The target was FlbT, a repressor of flagellar biosynthesis from Alphaproteobacteria. The site was a largely helical surface bordered by strands and loops.

Target sequence, possibly a single domain: MGLKFRLKPGERLAINGAVVRNPADRVLEIEVMNSAALLHEKDVMQPEQADNFMRRIYLYVQLMLLEPENRLAHGEAFEKMHALARHEAEMKSDGPSLALYEAVADLVRREDYFPALRQIQAVIGRPGFSRPPEN

Starting binder, a 117-residue nanobody: DVQLVESGGGVVQPGGSLRLSCVASGYTLSSYDYGWYRQAPGKEREKVAHIIVNGIVLYADSAKGRFTISRDESKNTVYLQMNSLRPEDTAAYYCRARRLLTGEDYWGQGTLVTVSS

A model of the two together, with the target as the first chain:
Amino acid sequence: MGLKFRLKPGERLAINGAVVRNPADRVLEIEVMNSAALLHEKDVMQPEQADNFMRRIYLYVQLMLLEPENRLAHGEAFEKMHALARHEAEMKSDGPSLALYEAVADLVRREDYFPALRQIQAVIGRPGFSRPPEN
Amino acid sequence: DVQLVESGGGVVQPGGSLRLSCVASGYTLSSYDYGWYRQAPGKEREKVAHIIVNGIVLYADSAKGRFTISRDESKNTVYLQMNSLRPEDTAAYYCRARRLLTGEDYWGQGTLVTVSS
Repeated sequence: MGLKFRLKPGERLAINGAVVRNPADRVLEIEVMNSAALLHEKDVMQPEQADNFMRRIYLYVQLMLLEPENRLAHGEAFEKMHALARHEAEMKSDGPSLALYEAVADLVRREDYFPALRQIQAVIGRPGFSRPPEN
Repeated sequence: DVQLVESGGGVVQPGGSLRLSCVASGYTLSSYDYGWYRQAPGKEREKVAHIIVNGIVLYADSAKGRFTISRDESKNTVYLQMNSLRPEDTAAYYCRARRLLTGEDYWGQGTLVTVSS
């Protein structure tokens, strides 16, 4: 599936373990012609942002997408975190979160990692959009 | 900026143990992935062990079962416990800190490990 990306000046993209940046003073359009593990910088969750279960789930799914060579280990960690997150949502009678966690788990088990991230983004927004830069 | 200072290297006989330390100054230890790398004379730098932000630890095949990476957040320190050392473990050992998508990639200056009879 071909994907088109626009990178504004200075914007970064993770692609297959590399980080690329648009160094130009104008927008670059990039088309990815085949399968790639990729995330725009606005979709990347940094570790310190993962301060609740939903955001930690996002971080672990992100790792499965971006580090395929370690996917099995990340998947095991995801399942443990997912069980904890589901338990918390059950204790709080938080039906919407329960439904989200189950939808995400279904997608992750099918290796549909980017759609899983999009499901979480529908609740938390894009992680890179509104977080302050690192000190 | 993050600065990394390794220590704990030295000369040891085969079968011995060493504990390397990497003290990070700057920001919170938990915000970065940490790794130990080594470089023997005439060879390329190679991964030894990594600790990822989600707590997962990954080892090179040559290190599995003998080396343990860990971190102590209260001391801003990452450790590499090296047991059952062999002459082929002789190298300069480097600490690396990396953060996804920031372009941050910090290296220490290294600590020397010599394993010889």

Every structure and binding outcome here was computed, and none was measured. Each round applied changes to the reference, the best design up to that point, and was judged against it. Changed residues always belong to the binder.

## Round 1: G55Y, L101F

G55Y in CDR2 and L101F in CDR3 were made in the starting design, which had no reliable placement on FlbT. The predicted effect on binding was an improvement, and this variant became the reference. Y55 lay against target Y60, and F101 against target R12, L13, A14, E41 and V44. Either ring may have supplied an anchor.

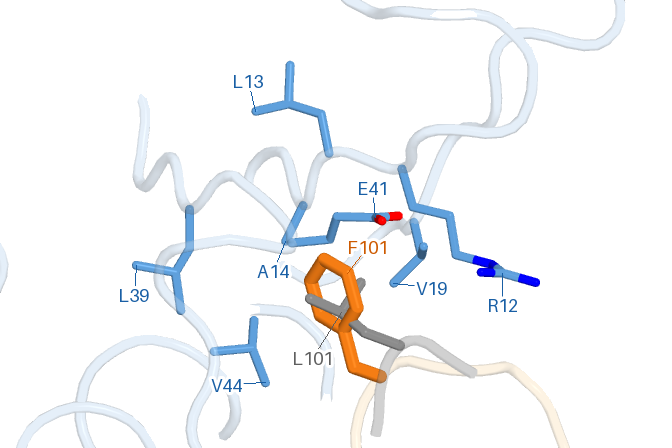
L101F, with the old side chain gray, the new one orange, and target residues including R12, E41 and V44 blue. Throughout, dashed lines are the polar contacts of just the one model drawn; the discussion ignores those that don't recur across predictions.

## Round 2: L100Y, F101W, T102F

L100Y, F101W and T102F enlarged F101 and its neighbours. L100 had touched target L63 and made a backbone hydrogen bond to Q46, while T102 grazed target R12 and Q46. Predicted binding deteriorated sharply. No reliable pose remained, perhaps because the loop could not fit so much bulk.

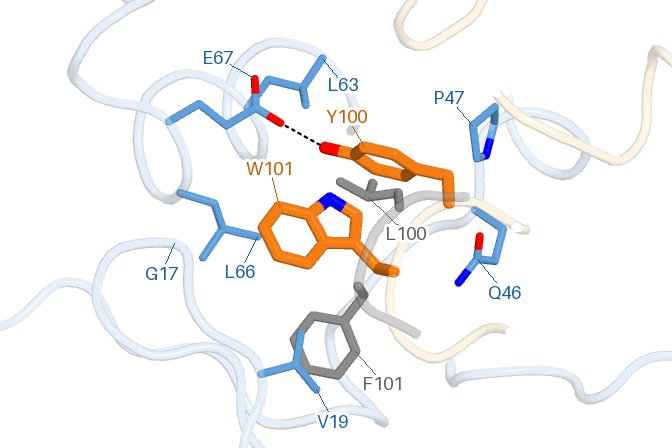
F101W and L100Y with target Q46, P47, L63 and L66.

## Round 3: S30W, Y32R

In CDR1, S30W replaced a serine that brushed target P47, and Y32R a tyrosine with no lasting contact. Following these changes, the complex was predicted to be less stable. Its pose became uncertain, which the sparse original contacts did not explain.

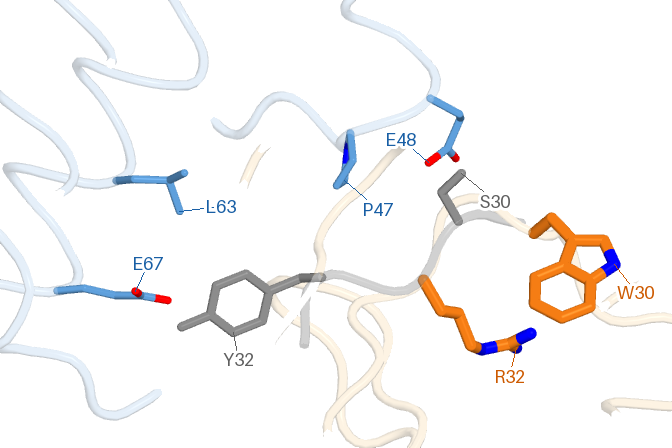
S30W and Y32R with target P47, E48, L63 and E67.

## Round 4: I56W, L100R

I56W altered a contact with target H74, and L100R the leucine beside target Q46 and L63. The variant's predicted affinity decreased greatly, and it had no dependable placement. Crowding at 56 or a charge beside the target's leucine could have been responsible.

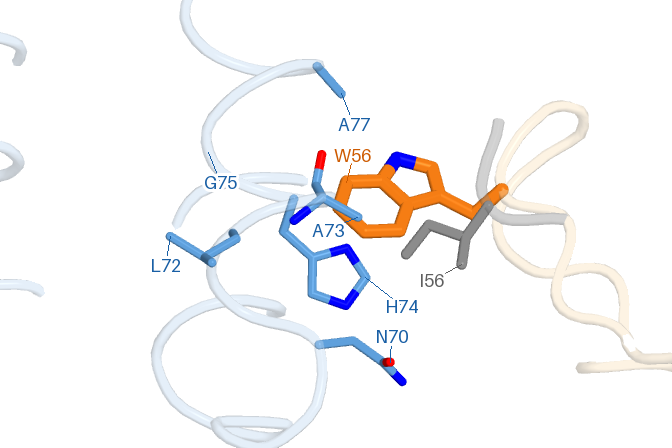
I56W laid onto the earlier pose, with target N70, A73, H74 and A77.

## Round 5: S31R, Y55G

S31R replaced a serine with no steady partner, and Y55G removed the ring lying on target Y60. The prediction was a gain in binding, and both changes entered the reference. In a shifted pose, R31 rested on target E48, plausibly drawn by its negative charge. G55 made no lasting contact and binder I56 lost its packing on target H74, but binder N54 met target Y60 and L63, with a backbone hydrogen bond to Y60.

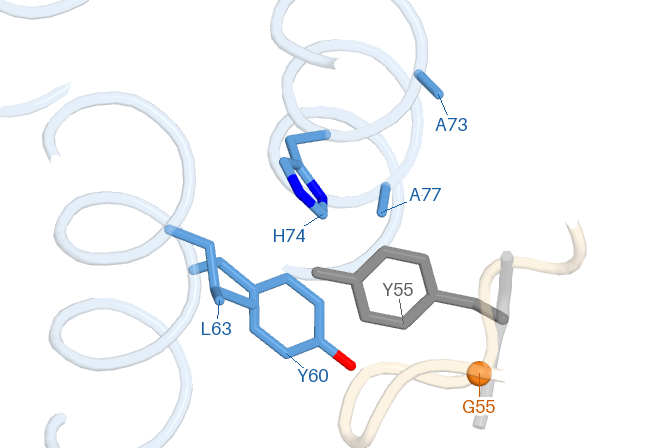
Y55G with target Y60, L63, H74 and A77.

## Round 6: V53P, T102L

V53P replaced a valine resting on target P47, and T102L a threonine with a backbone hydrogen bond to target R12. Modelled binding deteriorated. Both contacts survived, and L102 added packing against target R12, E41 and V44. However, the pose moved and binder N54 left target Y60 and L63, which may have outweighed the gains.

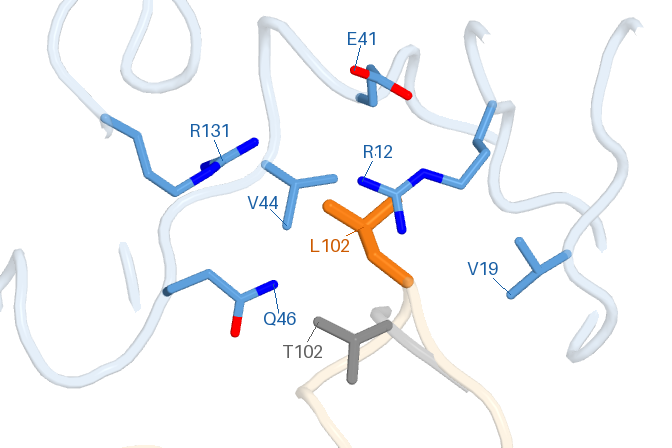
T102L with target R12, E41, V44 and Q46.

## Round 7: R99E, F101L

R99E reversed a charge paired with target E48, and F101L removed the ring from the patch around target R12, V19 and V44. Afterwards the computed complex was far less stable, with no trustworthy pose. Repulsion from E48 and lost ring packing were both plausible causes.

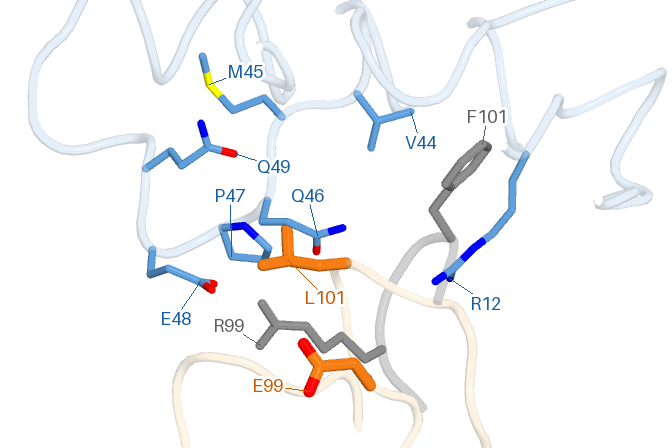
F101L and R99E laid onto the earlier pose, with target R12, V44 and E48.

## Round 8: V53P

V53P alone replaced the valine on target P47. The variant's predicted affinity decreased. P53 kept that contact, but binder N54 lost its hydrogen bonds to target Y60 and H74 and its packing on L63. Proline restricts the backbone and probably repositioned its neighbour, a cost that new contacts elsewhere did not repay.

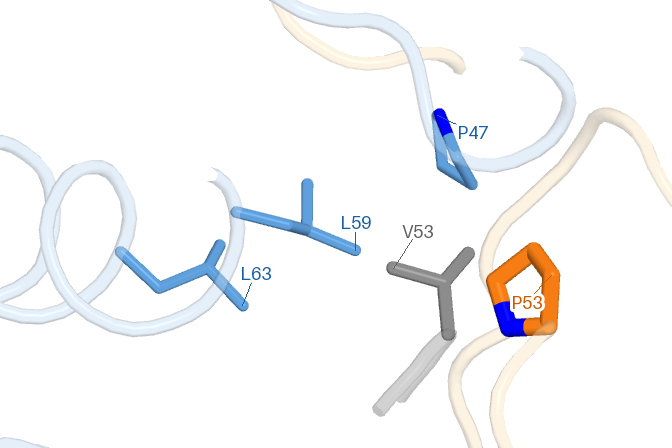
V53P with target P47, L59 and L63.

## Round 9: R31F, R99H

R31F and R99H replaced the arginines that respectively packed against and formed a salt bridge with target E48. The predicted effect was a severe impairment. The binder could no longer be placed reliably, possibly because E48 had lost its positive partners.

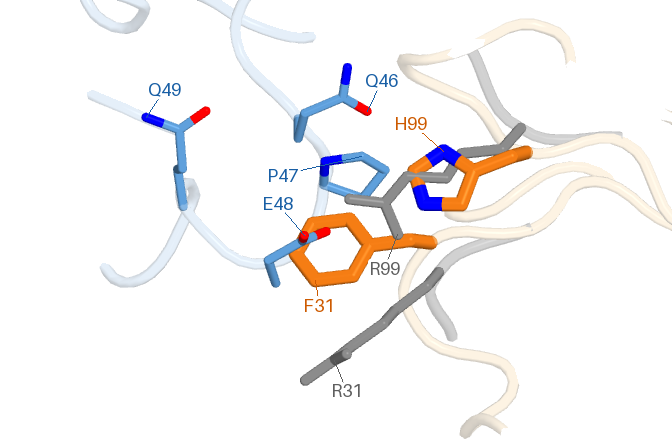
R31F and R99H laid onto the earlier pose, with target Q46 through Q49.

## Round 10: S30Y, L100S

S30Y changed the serine grazing target P47. L100S shortened a leucine that touched target L66 and bonded through its backbone to Q46. Computed binding deteriorated greatly, leaving no clear pose. Serine can make the same backbone bond, so lost hydrophobic packing or added bulk at 30 seemed likelier causes.

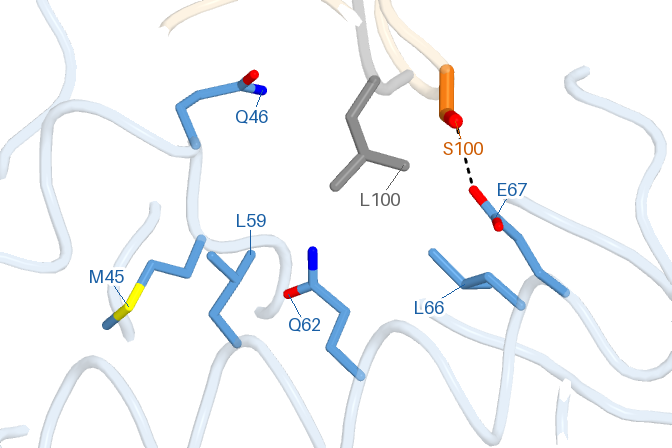
L100S with target Q46, Q62 and L66.

## Round 11: V53N, I56D

V53N and I56D put polar groups where valine had touched target P47 and isoleucine target A73 and A77. Following the changes, the modelled complex was much less stable. N53 hydrogen-bonded to target E48 and D56 formed a salt bridge with target R56, but the pose shifted, taking binder N54 off target Y60 and bringing binder D61 near the like-charged target E76. The new polar pairs apparently could not compensate.

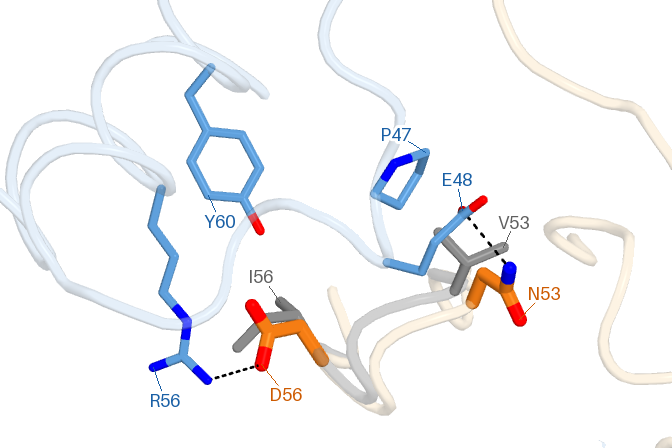
I56D and V53N with target P47, E48, R56 and Y60, the old binder laid onto the new pose.

## Round 12: V53P, G55Y, E104P

V53P, G55Y and E104P came together; of the old residues, only V53 had a steady partner, target P47. The variant's predicted affinity increased, and it became the reference. P53 stayed on P47 as the pose shifted, while P104 had no lasting contact. Y55 settled among target Y60, L63, H74 and A77, hydrogen-bonding to H74, and binder R31 gained a salt bridge to target E48. Binder N54 lost its hold on Y60, but the tyrosine may have taken over its role, making the proline tolerable.

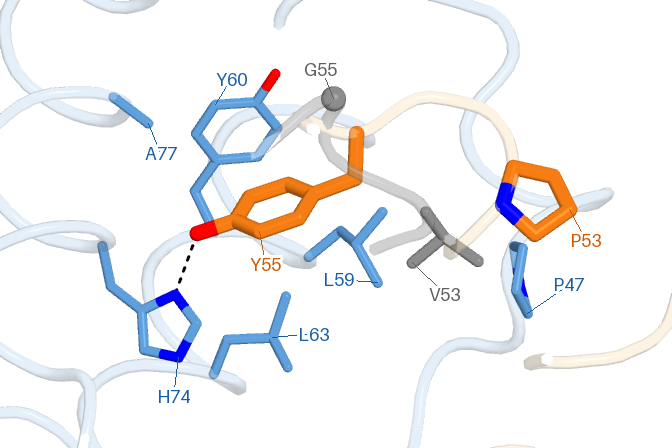
G55Y and V53P with target P47, Y60, L63 and H74.

## Round 13: I52R, R99F

I52R put a charge where isoleucine had touched target P47 and L63. R99F removed an arginine that lay on target Q46 and paired with E48 and E134. A large impairment of binding was predicted, with no dependable pose. Either change could have mismatched its surroundings, nonpolar at 52 and largely acidic at 99.

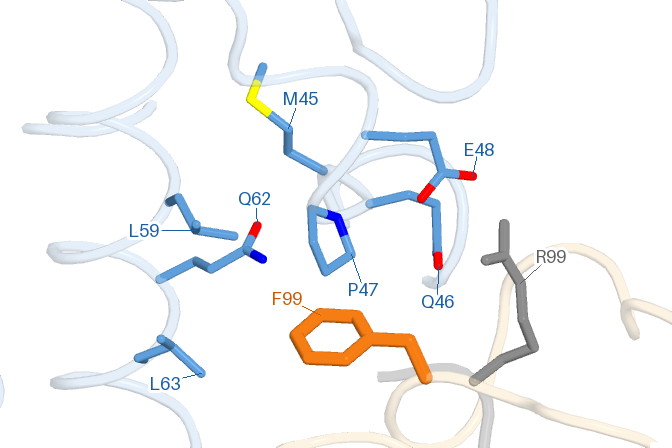
R99F with target Q46, P47 and E48.

## Round 14: T102G

T102G deleted a side chain that touched target E41 and V44 and hydrogen-bonded to Q46. Predicted binding deteriorated. G102 kept only the backbone bond to target R12, and binder F101 slid from target Q62 and L63 towards R12. Threonine probably helped position the loop as well as making its own contacts.

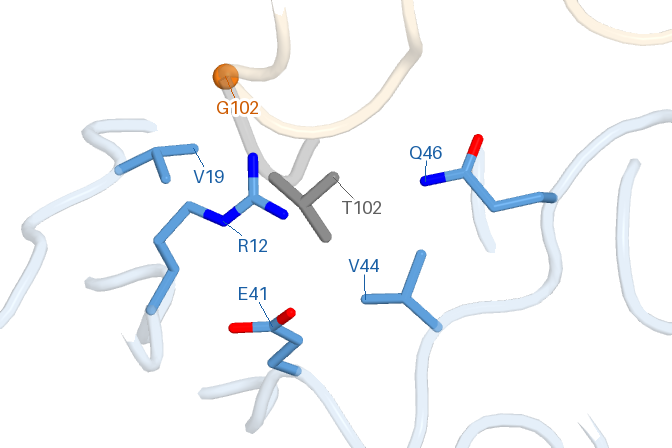
T102G with target R12, E41, V44 and Q46.

## Round 15: I52L, L58Q

I52L reshaped the side chain on target P47 and L63, and L58Q replaced a leucine skimming target E67, N70, A73 and H74. The resulting complex was predicted to be far less stable. Q58 hydrogen-bonded to N70, but L52 kept only L63, and binder Y55 lost target H74 and A77. Unseating that tyrosine may have been the main cost.

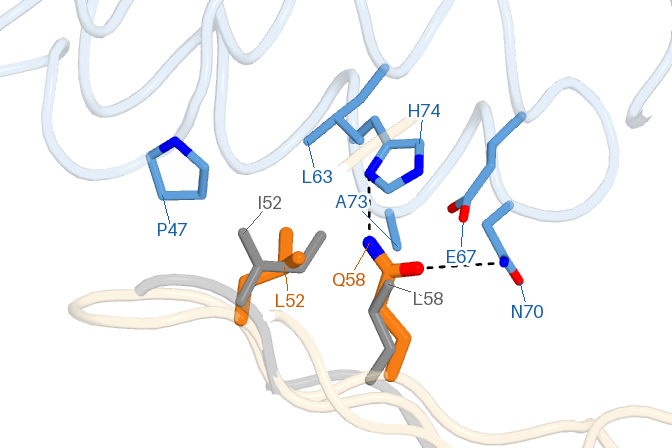
L58Q and I52L with target P47, L63, N70 and H74.

## Round 16: L100N, F101L

L100N replaced the leucine at target Q46 and P47, and F101L the ring now among target V44, Q62, L63 and L66. The variant's computed affinity decreased steeply, and no convincing pose emerged. The CDR3 tip had probably lost too much packing surface.

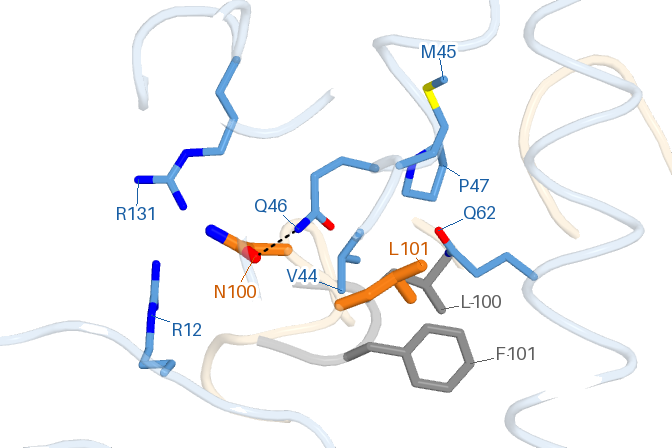
F101L and L100N with target V44, Q46, P47 and Q62.

## Round 17: Y34F, V57T

Y34F and V57T changed residues with no steady hold on FlbT. The predicted effect was improved binding, and both joined the reference. Neither new residue made lasting contact, but binder K47 formed a salt bridge with target E69, binder H50 hydrogen-bonded to target E67, and binder I56 met target A73. The benefit was presumably indirect.

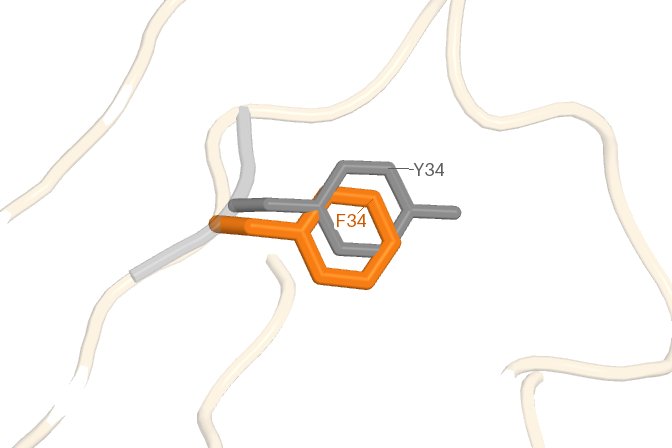
Y34F, with no target residue near enough to draw.

## Round 18: F101H

F101H swapped the ring among target V44, Q62, L63 and L66 for a more polar one. Modelled binding improved, and the change was kept. H101 retained that packing and added hydrogen bonds to target Q62 and E67. Binder G103 gained a backbone bond to target R12, though binder K47 and H50 lost their acidic partners. Histidine likely suited a pocket with both leucines and polar groups.

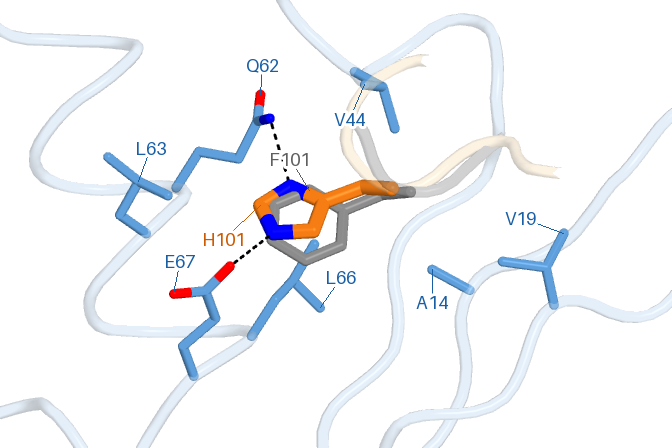
F101H with target V44, Q62, L63, L66 and E67.

## What the predictions favored

The best design came from round 18 and was predicted to bind far better than the start. It carried S31R, Y34F, V53P, G55Y, V57T, L101H and E104P.

Final sequence: DVQLVESGGGVVQPGGSLRLSCVASGYTLSRYDFGWYRQAPGKEREKVAHIIPNYITLYADSAKGRFTISRDESKNTVYLQMNSLRPEDTAAYYCRARRLHTGPDYWGQGTLVTVSS

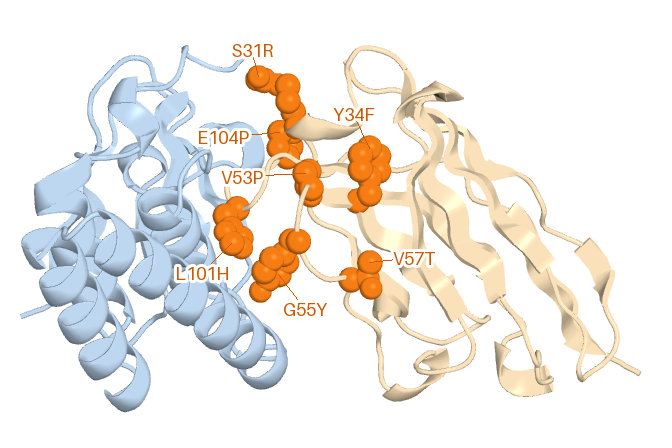
The final complex, with FlbT pale blue, the binder pale orange and side chains differing from the start as orange spheres.

In CDR3, the predictions favored leucine at 100 against target P47 and L63, a compact ring able to hydrogen-bond at 101, and threonine at 102 beside target V44 and Q46. Backbone bonds tied this loop to target R12 and Q46. Arginines at 31 and 99 suited the acidic target E48, with R99 also reaching target E134. In CDR2, the preference was for isoleucine at 52, tyrosine at 55 between target Y60 and H74, and nonpolar residues at 53, 56 and 58. Proline at 53 was favored only alongside G55Y and E104P.

The predictions went against variants that removed those arginines, filled the CDR3 tip with large aromatics, stripped the side chain from 102, or made the nonpolar CDR2 contacts polar, even when a new hydrogen bond or salt bridge appeared. Only positions 53, 101 and 102 were changed singly, so the other preferences remained inferences from combined changes.